The target, a bacterial DUF3077 domain-containing protein or one domain of it, has the sequence: MAELHSADVTPYLSDIGGYLTACTDTFLQVGAILRQAALLTEKHTDLNKLISAAEFLVDDMGNSADCWSEEVKEKEFKND

The starting design, a 71-residue minibinder, has the sequence: RRRRRRFSSEERERRIRRALALIAEVVEKAERSGSSSEEDEILAVIADIVLEGFSSFESFLDSLFSSFRSQ

Predicted structure:
């Protein structure tokens, strides 16, 4: 951990990119499940509110992971 | 280049705060009702997991790319 502040992160870029891509795929899958659960729950219930809020946050996490995976791939290319 | 975000940074933050507020409302309502219901206890646990998971992932990304960008 501490060594990364003073070291080139180039050896880790491929691994980091792969991890973020896996996170993106996982969050998209979970988001789809939560969307279906929200459709199956009553809209006036606390359960529906919770599922809908979770769906939004998971979608946001997936978007963030996807955006950062693209940035990591771009940095890997430039270092090549 | 980068995948365009669906919302501006300000709008994204507003939507995140709204989602977090709705989850917190569910927890507070369960606590007010006395927590005698197993359903209310389960909802509070799920809400805590969602809040912790979101916060931990955002912190992880911030730490990772802070180190990454600082060279």
């Amino acid at each position: 951990m501490a060594e990364l502040h003073s070291a080139d992160v180039t050896p880790y870029l491929s691994d980091i990119g792969g991890y973020l891509t896996a996170c993106t795929d996982t969050f998209l899958q979970v988001g789809a499940i939560l969307r279906q659960a929200a459709l199956l729950t009553e809209k006036h219930t606390d359960l529906n509110k919770l599922i809908s809020a979770a769906e939004f946050l998971v979608d946001d996490m997936g978007n963030s992971a996807d955006c950062w995976s693209e940035e990591v791939k771009e940095k890997e290319f430039k270092n090549d | 280049r980068r995948r365009r975000r669906r919302f501006s940074s300000e709008e994204r933050e507003r939507r995140i705060r709204r989602a977090l507020a709705l989850i917190a409302e569910v927890v507070e309502k369960a606590e007010r009702s006395g927590s005698s219901s197993e359903e209310d206890e389960i909802l509070a646990v799920i809400a805590d997991i969602v809040l912790e998971g979101f916060s931990s992932f955002e912190s992880f990304l911030d730490s990772l790319f802070s180190s990454f960008r600082s060279q």

The site is largely helical. Along it the target presents hydrophobic side chains, including L47, L50, F56, L57, M61 and W68, among acidic ones such as D46 and D60. The binder meets it with two helices, preceded by an arginine-rich loop. All structures and binding effects described here are computed, not measured. Each mutant is compared with the reference, the best design up to that point, which is initially the starting design.

The substitution R5->N replaces a binder loop arginine that only grazes the target's N63 and S64. For this mutant, the predicted affinity holds steady. N5 finds no lasting contact, while the binder's L43 picks up target L50 elsewhere. The arginine probably contributes little.

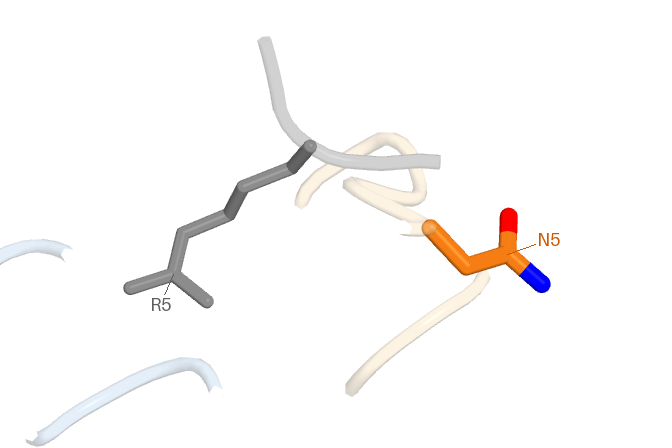
R5->N, with the old binder laid onto the new pose and no target residue near enough to draw; close-ups show old side chains in gray, new ones in orange and target residues in blue. Throughout, dashed lines are the polar contacts of just the one model drawn; the text follows the consensus of the predictions, so the two can differ.

In the same loop, R3->I replaces an arginine that brushes target N63 and C67. The modeled complex suggests no change in binding. I3 does pack against target N63 and D66, but these polar partners presumably offer a hydrophobic side chain little reward.

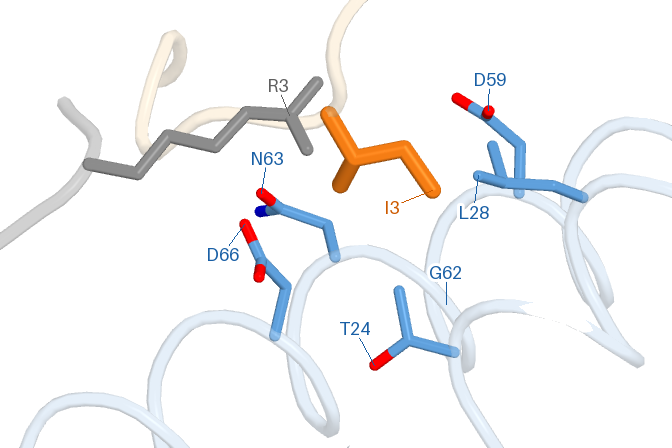
R3->I, with the old binder laid onto the new pose, near target D59, N63 and D66.

The binder's R1 forms a salt bridge with target E74. Upon R1->Q, the complex is predicted to form as readily as before. The bridge disappears and Q1 makes no persistent contact, which suggests that an ion pair at a probably mobile chain end is worth little.

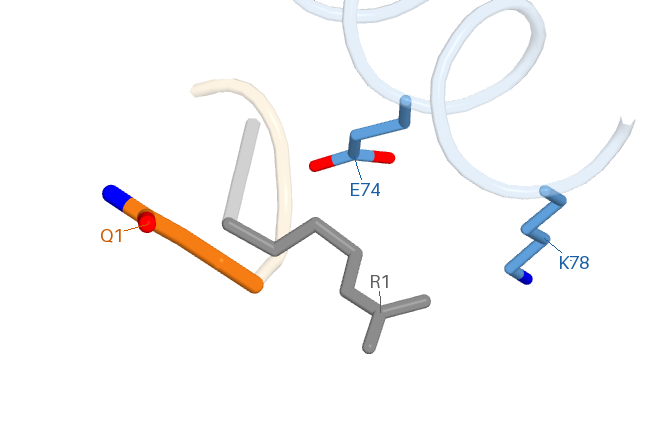
R1->Q with target E74 and K78.

L64->E puts a charge into the binder's second helix, where the leucine rests against target I16. The computed change in binding is negligible. E64 hydrogen bonds to target Y12, while the binder's A19 and F68 lose their packing on target A53 and V9, respectively. The new polar bond may offset the lost packing.

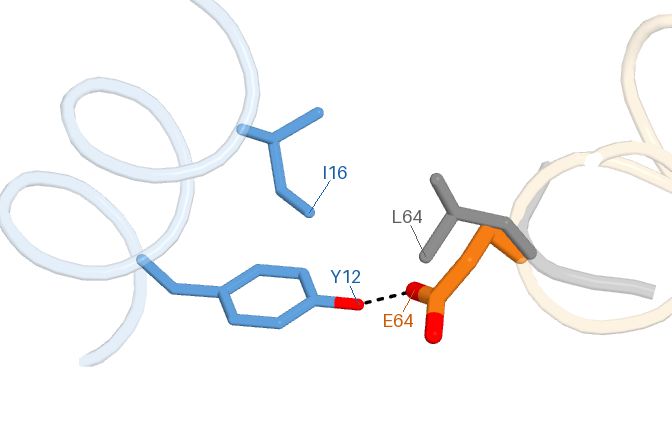
L64->E with target Y12 and I16.

In the first helix, the binder's I16 lies against target F56. Here I16->F lowers predicted binding, and the reference is retained. The mutant cannot be placed on the target with confidence, so its contacts are unknown. A rigid ring may be too bulky for the space that isoleucine fills.

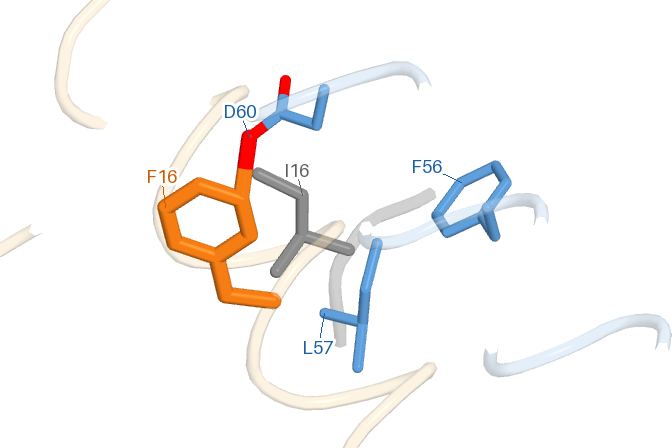
I16->F with target F56, L57 and D60.

F68->Y adds a hydroxyl to a second-helix ring that packs against target V9, L13 and K75. The expected affinity stays about the same. Y68 keeps L13 and K75, gives up V9 and hydrogen bonds to the backbone of target E71, in what appears to be an even exchange.

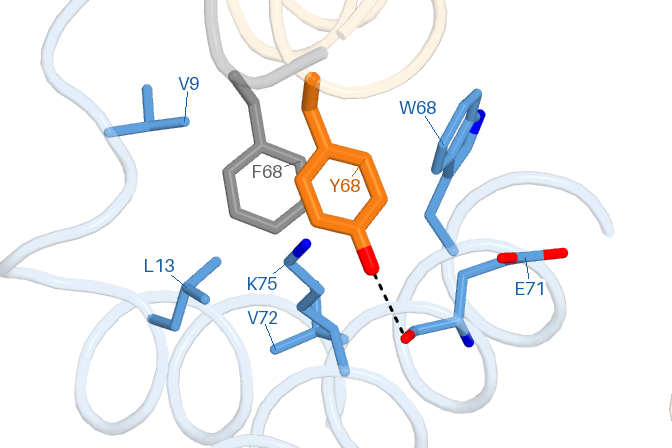
F68->Y with target V9, L13, E71 and K75.

The binder's K29, in the first helix, both packs against target D46 and forms a salt bridge with it. Modeling indicates that K29->R leaves binding essentially unchanged. Although still positive, R29 makes only glancing contact with D46, and the binder's A19 loses target A53. This salt bridge, too, seems dispensable.

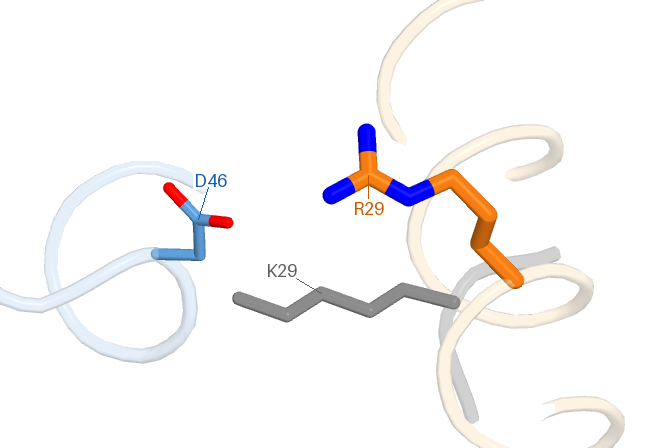
K29->R, with the old binder laid onto the new pose, beside target D46.

R5->L returns to the loop arginine that skims target N63 and S64. The complex is predicted to form about as readily as with the reference. L5 only brushes N63. With arginine, asparagine and leucine faring alike, this position probably lies outside the working interface.

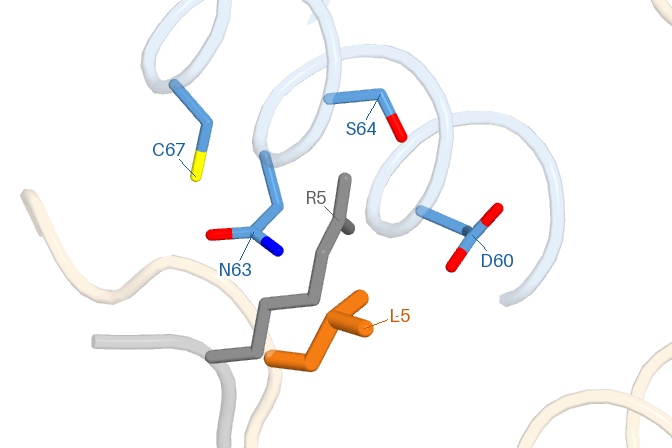
R5->L with target D60, N63, S64 and C67.

F7->M + L61->E alters a binder loop residue with no stable target contact and a second-helix leucine that packs against target W68. Computed binding increases, and this mutant becomes the reference. M7 remains out of steady contact, whereas E61 keeps the packing on W68 and adds a hydrogen bond to it. Elsewhere, the binder's L43 gains target D46 and its L64 loses target I16. Glutamate plausibly suits tryptophan because its methylenes can lie against the ring while its carboxylate accepts a bond from the indole NH, although neither substitution is tested alone.

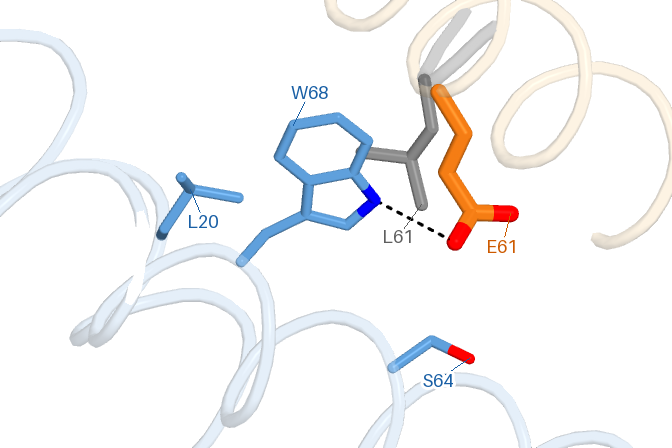
L61->E with target L20, S64 and W68.

R15->Y + Q71->E changes a first-helix arginine that packs against target F56 and the binder's terminal glutamine, which hydrogen bonds to target D8. Here predicted binding falls sharply, and no reliable pose emerges. Tyrosine may fit poorly against F56, and glutamate may be repelled by D8, but the pair does not separate these effects.

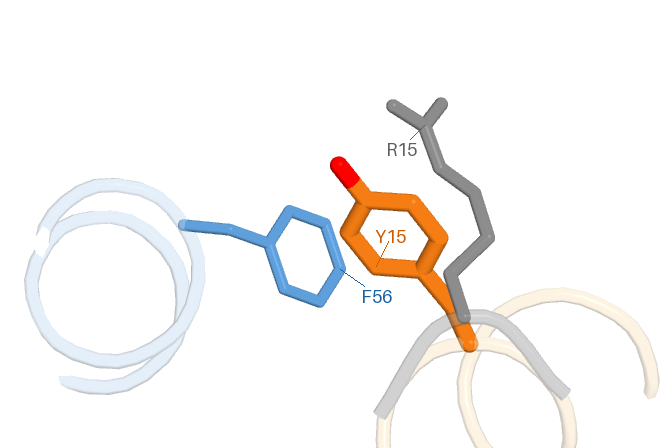
R15->Y, with the mutant laid onto the earlier design's pose, beside target F56.

R15->F changes only the arginine lying against target F56. The predicted affinity declines steeply, again without a trustworthy pose. A ring at binder position 15 is therefore enough to cause a large loss in the model, so the tyrosine could account for the preceding result. Arginine may be preferred because it is flexible and can pair its positive charge with an aromatic face.

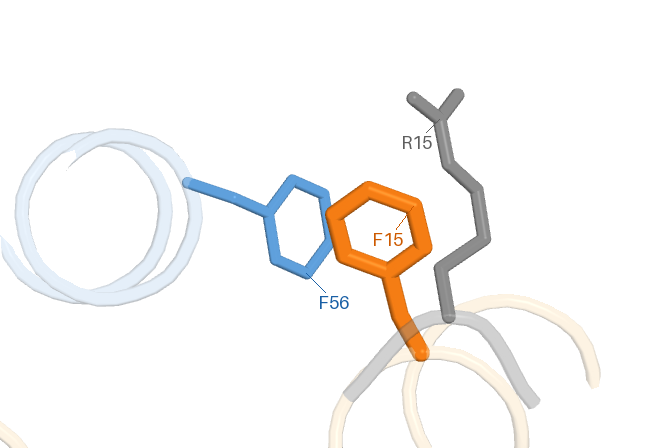
R15->F, with the mutant laid onto the earlier design's pose, beside target F56.

L43->A + I46->A shortens two residues of the binder's second helix: L43 packs against target D46 and L47, and I46 against target L50. The modeled complex suggests looser binding. A43 only just reaches L47 and L50, and A46 has no steady partner. The target's leucines are probably left poorly covered, though the share of each substitution is unknown.

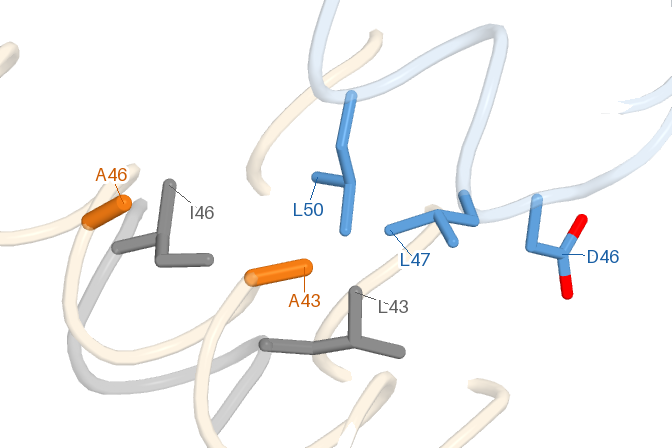
L43->A + I46->A with target D46, L47 and L50.

The binder's F60, in the second helix, packs against target Y19 and L20. Upon F60->A, the complex is predicted to form far less readily, and its arrangement becomes uncertain. A methyl group cannot cover the same surface, so the ring is likely a hydrophobic anchor.

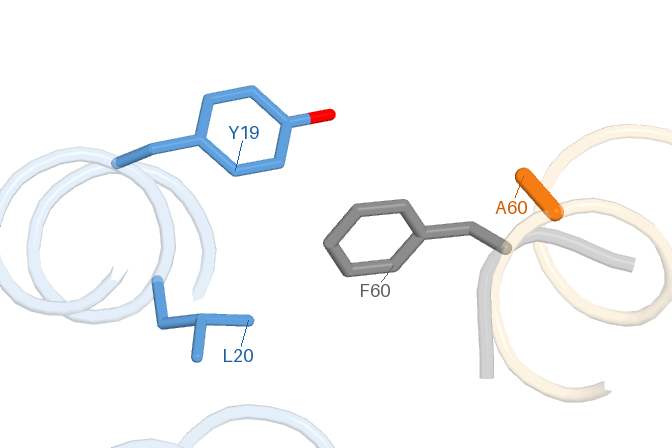
F60->A with target Y19 and L20.

L64->A trims a binder leucine that, in the present reference, lies against target W68. The computed change is a large decrease in binding, with no dependable pose. Since glutamate is tolerated here, the requirement may be for side-chain length more than strict hydrophobicity. That comparison is tentative, because L64->E is modeled before positions 7 and 61 change.

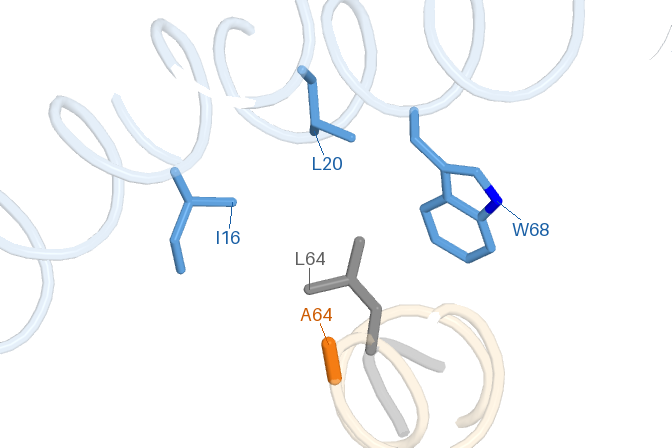
L64->A with target I16, L20 and W68.

A19->W + Q71->H enlarges a first-helix alanine nestled against target A53 and L57 and replaces the glutamine bonded to target D8. Here predicted binding drops severely, and the binder has no well-defined placement. Tryptophan probably cannot fit where the helices approach so closely, but the histidine may also contribute.

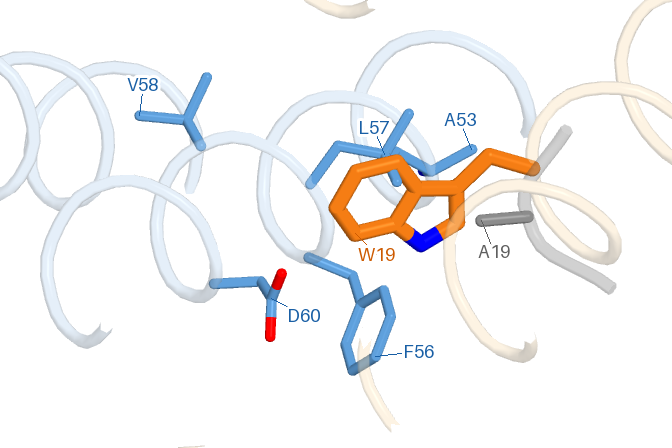
A19->W, with the mutant laid onto the earlier design's pose, among target A53, F56 and L57.

F54->A removes a second-helix ring that packs against target L57 and M61. For this mutant, the expected affinity declines greatly, and the pose is unresolved. The likely cause is a gap over hydrophobic residues near the middle of the site.

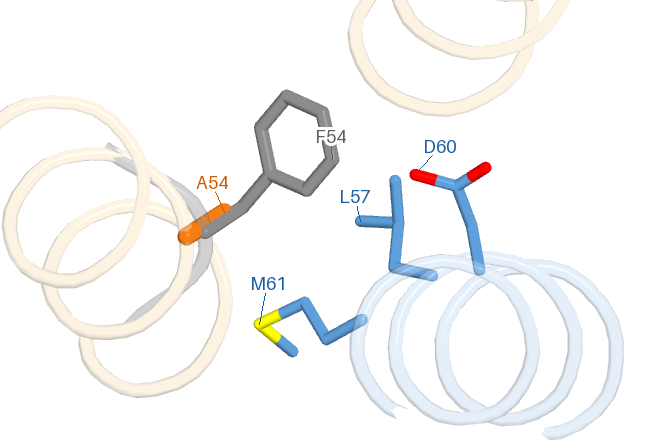
F54->A with target L57, D60 and M61.

The binder's loop residue R4 packs against target D59 and N63 and forms a salt bridge with D59. The model suggests that R4->Q does not appreciably change binding. Q4 keeps only a light touch on N63, and the binder's L43 loses target D46. As at position 1, the loop's ion pair appears to add little.

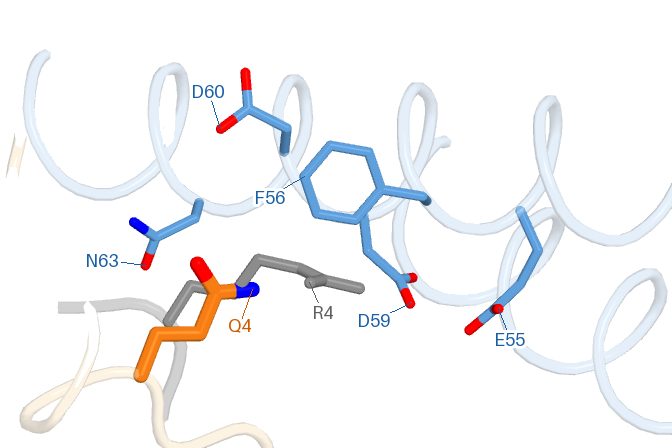
R4->Q with target D59, D60 and N63.

F65->D exchanges a second-helix ring that rests on target W68 for a short acidic side chain. The complex is predicted to form more readily, and this mutant becomes the reference. D65 still packs against W68, and the binder's L64 regains target I16. The smaller residue may let the helix settle more closely, but the contacts do not explain why a charge should help.

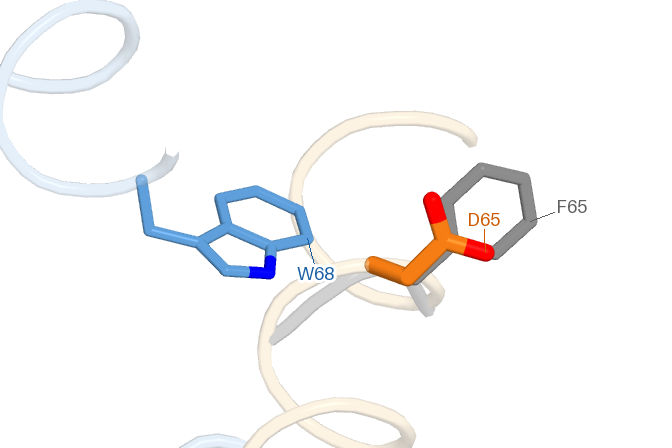
F65->D with target W68.

L43->M changes the second-helix leucine that packs against target D46 and L47. Computed binding increases, making this mutant the reference. M43 keeps both partners and also reaches target L50. Elsewhere, the binder's R12 gains a hydrogen bond to target S64, its E39 packs against L47, and its V50 against L57. The longer, unbranched methionine probably conforms better to the target's leucines, consistent with the loss predicted when positions 43 and 46 are shortened together.

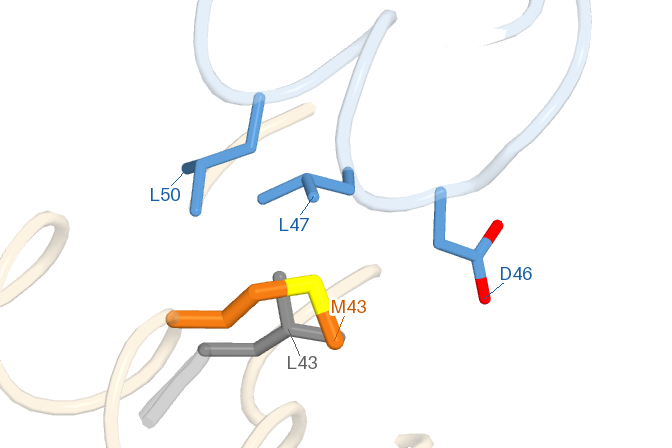
L43->M with target D46, L47 and L50.

The best design carries F7->M + L43->M + L61->E + F65->D. It has a confidently modeled interface and is predicted to bind far better than the starting design.

Its sequence is: RRRRRRMSSEERERRIRRALALIAEVVEKAERSGSSSEEDEIMAVIADIVLEGFSSFESFEDSLDSSFRSQ

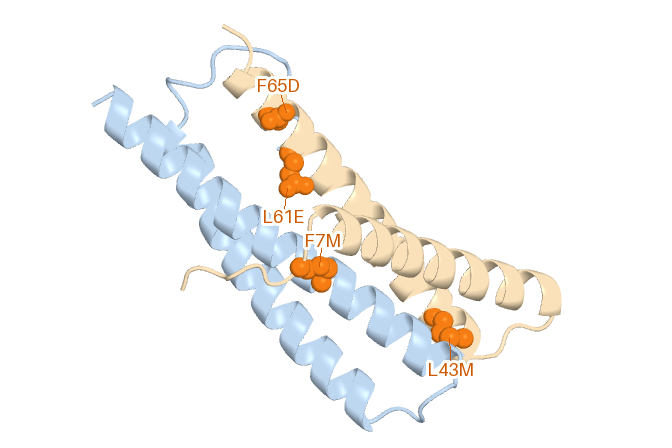
The whole final complex, with the target in pale blue, the binder in pale orange and the side chains that differ from the start as orange spheres.

For this target, the predictions favor a binder whose second helix lays substantial side chains along the hydrophobic surface. The clearest needs are binder F54 against target L57 and M61, F60 against Y19 and L20, and a side chain longer than alanine at position 64, where leucine meets target L4, I16 and W68. Methionine at binder position 43, alongside I46, suits target L47 and L50. Binder position 68 accepts phenylalanine or tyrosine, and F57 makes broad contact but is untested. Beside target W68, the predictions favor acidic residues: aspartate at binder position 65 and, with the caveat that it arrives together with M7, a hydrogen-bonding glutamate at 61.

On the binder's first helix, they favor keeping R15 against target F56, isoleucine at 16 and probably a small residue at 19. They argue against aromatic replacements at these positions, and against alanine at the second-helix anchors. The binder's tested loop arginines and the K29 salt bridge have little predicted influence, so the modeled interface appears to depend mainly on the fit between helices.